Researcher: The target is a bacterial DUF4365 domain-containing protein: MSRKKIGQSDIIGQQGINIIEEVVLSMGFLWYPTGGVEAGIDGIIEIRDFQTGEVTNCILQVQSKATQKTLLQAENENSFEYRFEERDIDYWLQGNAPVILIVIKTSTKEAFWIAVKDYSCDAKRISILLYITKLWEHPGDW

The starting minibinder is: QMLLAIQLGIFNSAIRSGMLPVEVMQYLYDRPKQIMEEGAREPLLKKQADLVFKDAKERIERRKAEDAAAQ

A model of the two together, with the target as the first chain:
């Protein structure tokens, strides 16, 4: 008898989305998961004033990648590579809402992020997610 | 520390977007800063938080100055 199967990577991916949702809600913001057909955005954050409850209709789009790997491609103390298709990069850049990409290493309890439009100084590059502290949008900190 | 890193990233992306009104940026600022100051313990996370909030403060002040000049 063959039973239905769900891949481990799908479980890990959902775990990553759940972690992000918890953080968003703890900040007092709204979270709108994308359901059904989606093109590379796992959810939408709406900024909310956590003291007054006022909503803003200001949104941030979120794409997450979660992995159990302890080492990512070409990882060192400063950076690692994460490959994306060029069409996914183009999709994220062409919108008028900010996009944050979050990479979660569930094995080591680490998270890394990039504001995709800031990364667009080299928009045709795919595959490099800079390690957080020394390669971000503050070039004078090298 | 993972959850704080995610929170910092969300705040940073929101502020740096260039799409938020300055009044939205202003009322976002204080709570994430307080949370990071009280909770961040890893040296790299603390350094990231310092850089993010310095950049955010500069962006907010720049937008206020631009708005004042346009009046």

Modeller: All structures and binding changes here are computed predictions, unconfirmed by measurement.

Researcher: How would you categorise V24→Y in the binder: affinity-enhancing, affinity-reducing or affinity-neutral?

Modeller: Affinity-neutral, by prediction. In helix 2, valine grazes target I47, while tyrosine grazes target D49 instead. The larger ring seems to find little to grip, so the starting sequence remains the working design.

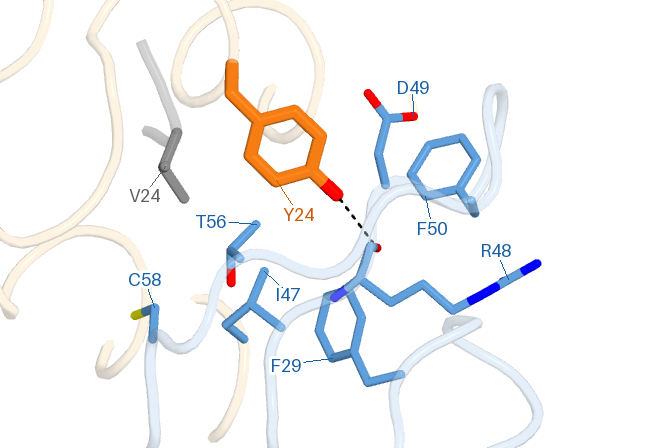
V24→Y near target I47 and D49, with the old side chain gray, the new one orange and target residues blue. These views use one predicted model apiece and draw its polar contacts as dashes; the discussion ignores those that don't recur across predictions.

Researcher: Is binding preserved, improved or reduced following F11→Y?

Modeller: Predicted binding is preserved. This helix 1 ring goes from brushing target M27 to resting against target M27 and F29. The closer contact brings no clear benefit, and phenylalanine stays.

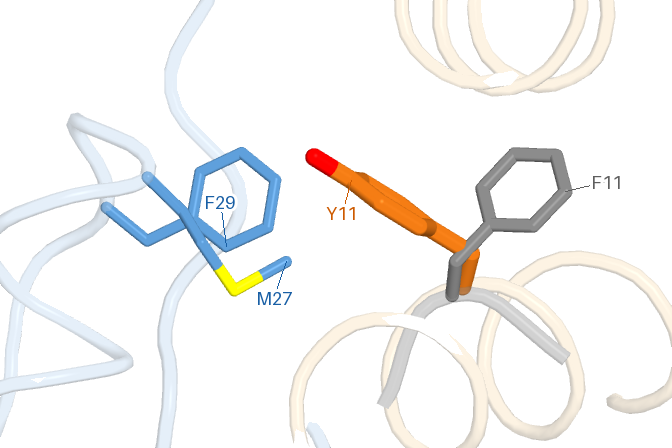
F11→Y beside target M27 and F29.

Researcher: Good or bad for binding: L28→K?

Modeller: Bad, in the model. Lysine keeps this helix 2 position against target F29 and adds a hydrogen bond to the target's R48 backbone, but binder R31 leaves target F50. Placing a charge beside a hydrophobic ring may cost more than the bond repays.

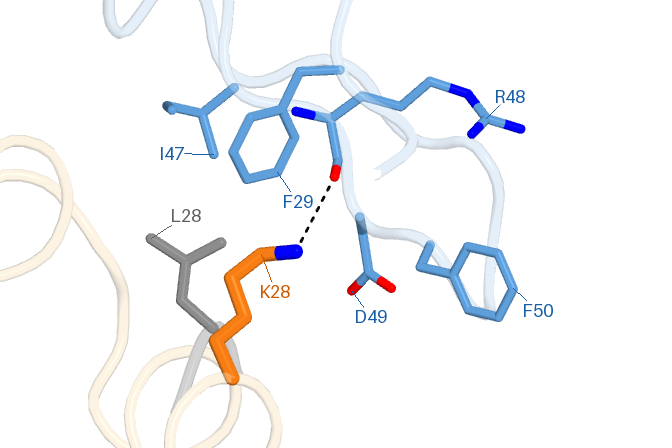
L28→K among target F29, R48 and F50.

Researcher: If we swap in S13→P, does the binder hold on any differently?

Modeller: Yes, its predicted hold is much weaker. Serine lies against target L60 and I100; proline keeps I100 but trades L60 for target W113 and A115. Proline lacks the backbone hydrogen that a helix uses for bonding, so it probably distorts helix 1.

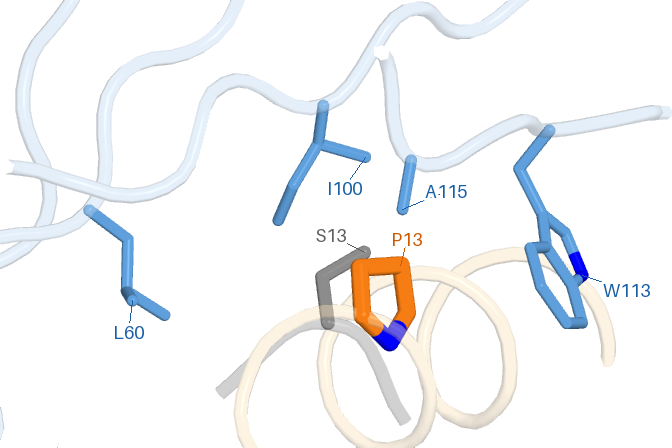
S13→P with target L60, I100, W113 and A115.

Researcher: Is the binder improved by L51→P?

Modeller: It appears not; modelled binding worsens. Leucine's backbone hydrogen-bonds to target H138, whereas proline makes no lasting contact. Binder L8 and V52 also come off target W113, suggesting that a disturbance in helix 3 spreads across the interface.

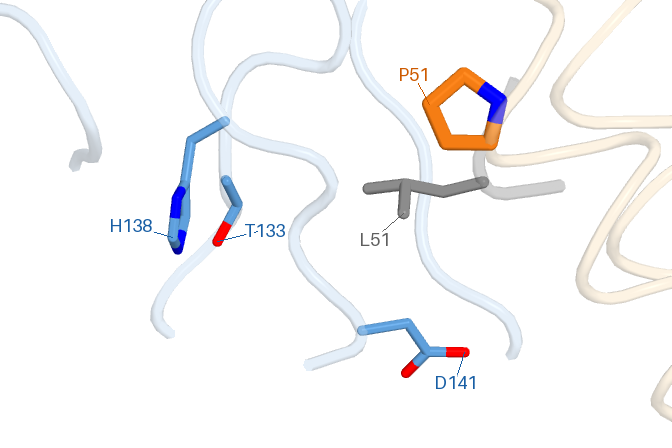
L51→P near target T133, H138 and D141.

Researcher: Is S13→L affinity-enhancing, affinity-reducing or affinity-neutral?

Modeller: It is predicted to enhance affinity. Leucine retains serine's contacts with target L60 and I100 and also reaches target P98, V99, A115 and W142. It likely fills a hydrophobic pocket that serine leaves partly empty, while suiting a helix better than proline does. L13 enters the working design.

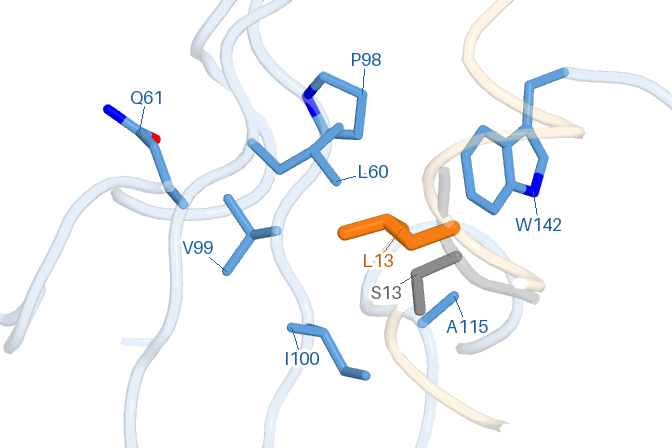
S13→L among target L60, P98, V99, I100, A115 and W142.

Researcher: Does R16→Y preserve, improve or reduce binding?

Modeller: It reduces computed binding. From helix 1, arginine forms a salt bridge with target D118 and leans on target P139 and W142. Tyrosine touches and hydrogen-bonds to D118 alone, and the bridge from binder R59 to target D141 disappears too. A neutral hydroxyl seems a poor replacement for the charge pair.

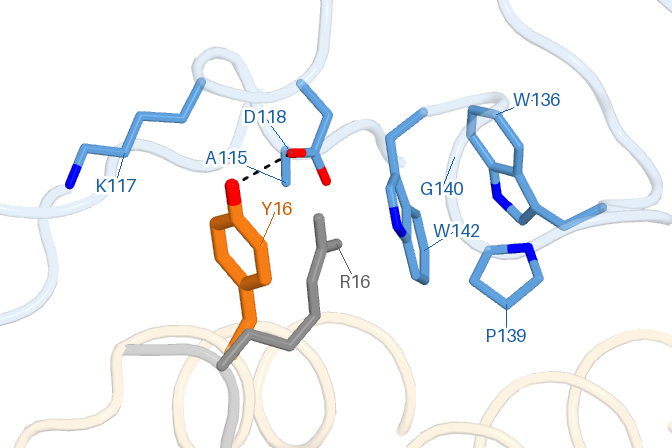
R16→Y beside target D118, P139 and W142.

Researcher: Is L13→E good or bad for binding?

Modeller: The prediction is bad. Glutamate still meets target L60, P98, I100 and A115, but loses V99 and W142. It also brings a negative charge into this hydrophobic pocket, close to target D118, so burial and repulsion may both count against it. Leucine stays.

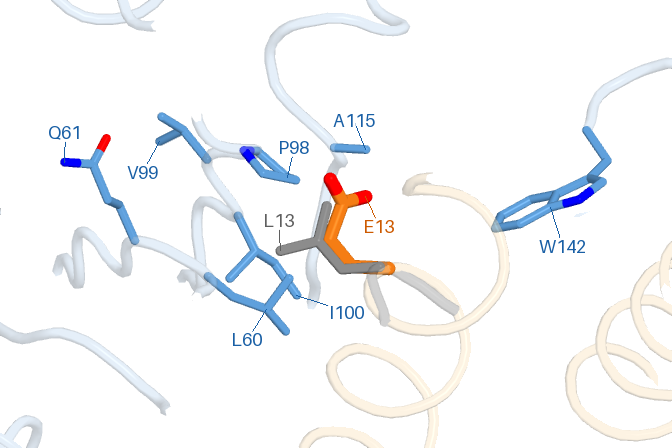
L13→E among target L60, P98, I100 and A115.

Researcher: With A14→L, does the hold on the target change?

Modeller: Yes, the modelled hold weakens sharply. Alanine in helix 1 only skims target I47 and L60, while leucine presses on both and on target F29. Meanwhile, binder I10 loses target F29 and binder L13 loses target W142. The extra bulk probably pushes its neighbours out of place.

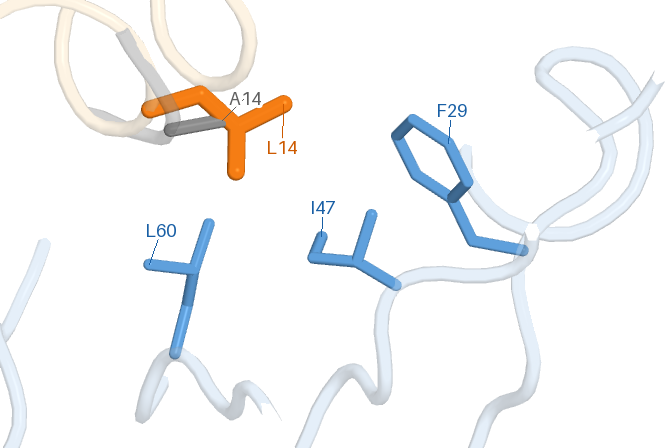
A14→L against target F29, I47 and L60.

Researcher: Does Q48→W improve the binder?

Modeller: Apparently not; predicted binding falls. Glutamine in helix 3 contacts target W113 and W136, and tryptophan adds target T133 and L135. Binder R62 loses its salt bridge to target D141, but the contacts do not clearly explain the decline.

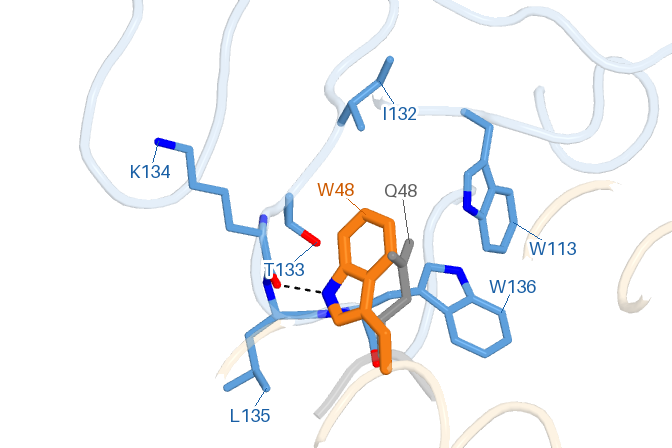
Q48→W with target W113, T133, L135 and W136.

Researcher: How would you categorise the effect of Y27→R on affinity?

Modeller: Affinity-enhancing, as computed. Tyrosine in helix 2 rests on target F50 and Q51. Arginine keeps Q51 and forms a salt bridge with target D49, and this charge pairing plausibly outweighs the lost ring contact. R27 joins L13 in the working design.

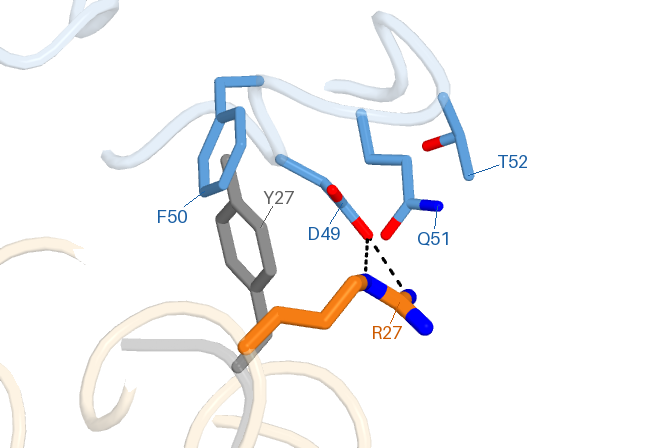
Y27→R beside target D49, F50 and Q51.

Researcher: Is binding preserved, improved or reduced after P32→Q?

Modeller: Improved, according to the prediction. Proline has no stable target contact, and glutamine only just reaches target M27. Elsewhere, binder Q7, V24 and R27 gain contacts with target V23, D49 and F50, respectively. The benefit may be indirect, with helix 2 settling better without proline. This step is carried forward.

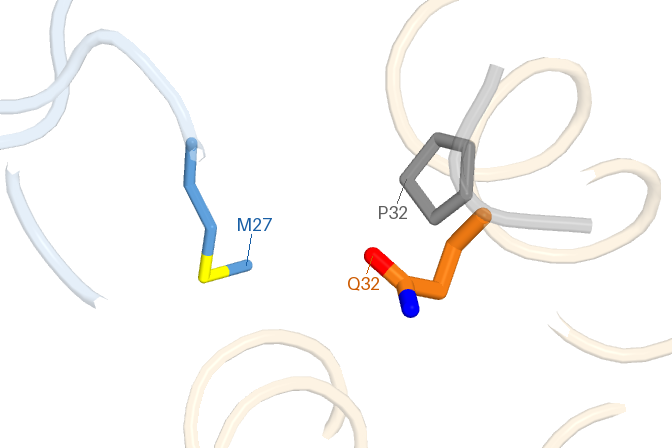
P32→Q near target M27.

Researcher: Good or bad for binding: M2→K?

Modeller: Neither, in the model. Early in helix 1, methionine lies against target I19, K109, E110 and A111. Lysine retains only K109 but hydrogen-bonds to the target's T108 backbone, while binder L3 picks up target I19 and K109. Gains and losses seem to cancel, and methionine stays.

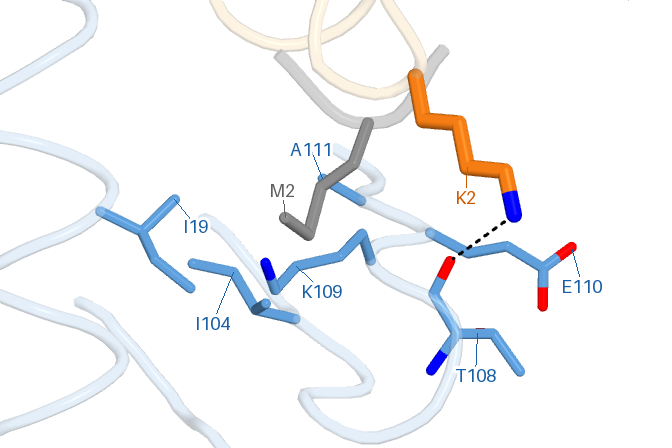
M2→K among target I19, T108, K109, E110 and A111.

Researcher: If we swap in L51→Y, does the binder hold on differently?

Modeller: Not really; the expected hold is about the same. Tyrosine sits more fully against target W136 than leucine does, but binder R16 loses target W142 and binder Q48 loses target W113. Helix 3 seems to tolerate a ring here better than proline, though the substitution is not kept.

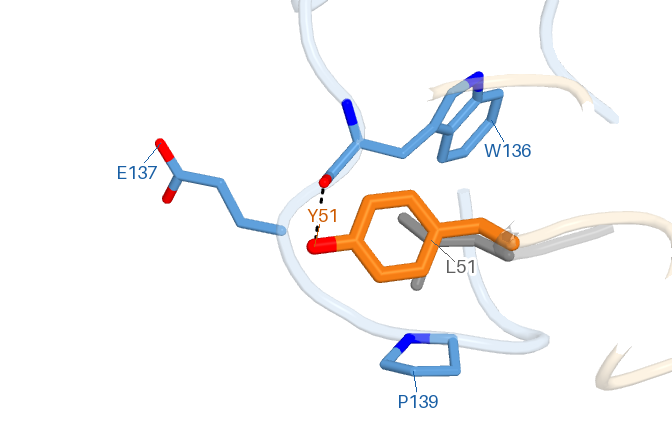
L51→Y near target W136, E137 and P139.

Researcher: Is the binder improved by A5→S?

Modeller: It appears not; predicted binding hardly changes. Both residues make a backbone hydrogen bond from helix 1 to target W113. Serine exchanges alanine's packing against target A111 for a hydrogen bond to that residue's backbone, apparently an even trade. Alanine remains.

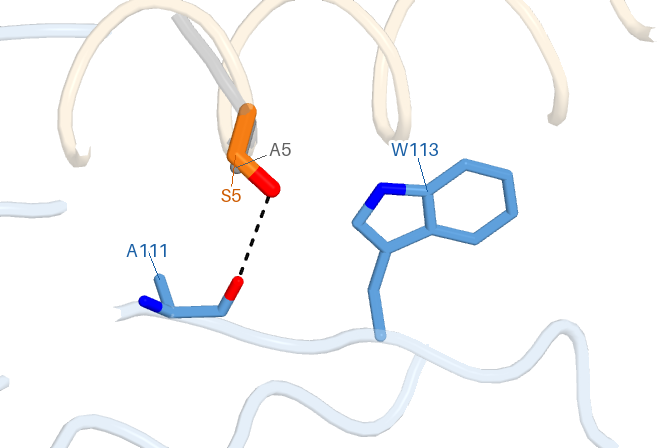
A5→S beside target A111 and W113.

Researcher: Is R62→Q affinity-enhancing, affinity-reducing or affinity-neutral?

Modeller: Affinity-neutral, as modelled. Arginine in helix 3 forms a salt bridge with target D141, while glutamine finds no regular partner. The bridge seems dispensable, perhaps because binder R59 also pairs with D141. The working design is unchanged.

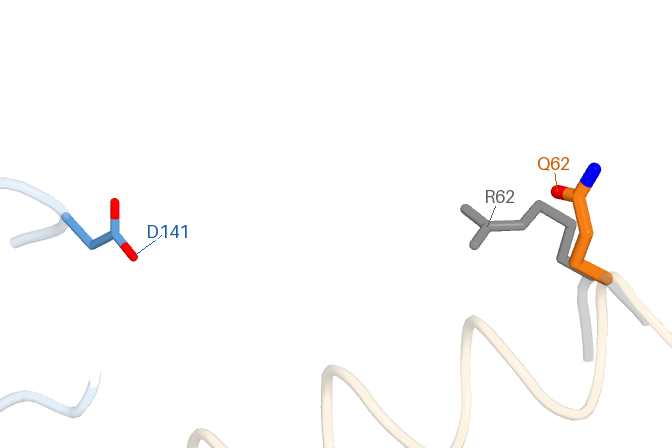
R62→Q near target D141.

Researcher: Which design comes out best overall?

Modeller: The one carrying S13→L/Y27→R/P32→Q, which is predicted to bind far better than the start and has a confidently modelled interface: QMLLAIQLGIFNLAIRSGMLPVEVMQRLYDRQKQIMEEGAREPLLKKQADLVFKDAKERIERRKAEDAAAQ

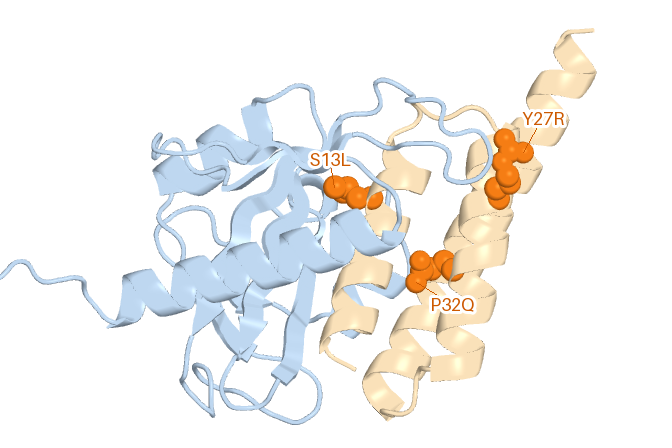
The whole final complex, with the target pale blue, the binder pale orange and the side chains from S13→L/Y27→R/P32→Q as orange spheres.

Researcher: What does this target want from a binder?

Modeller: The predictions favor a hydrophobic face on helix 1, with binder I6 against target V23 and I102, binder I10 against target M27, F29 and I45, and leucine at 13 in the pocket around target L60 and I100. Beside it, position 14 does better small, and position 28 in helix 2 prefers leucine to lysine. Around this core, they favor arginines at binder 16 and 27, paired with target D118 and D49. Helix 3 covers target W113 and W136, with glutamine preferred to tryptophan at binder 48.

Binder positions 2, 5, 11, 24 and 62 tolerate the substitutions tried, and 51 accepts tyrosine. The predictions disfavor proline at helical positions 13, 32 and 51, a negative charge at 13 and extra bulk at 14, even where the new side chain touches more of the target.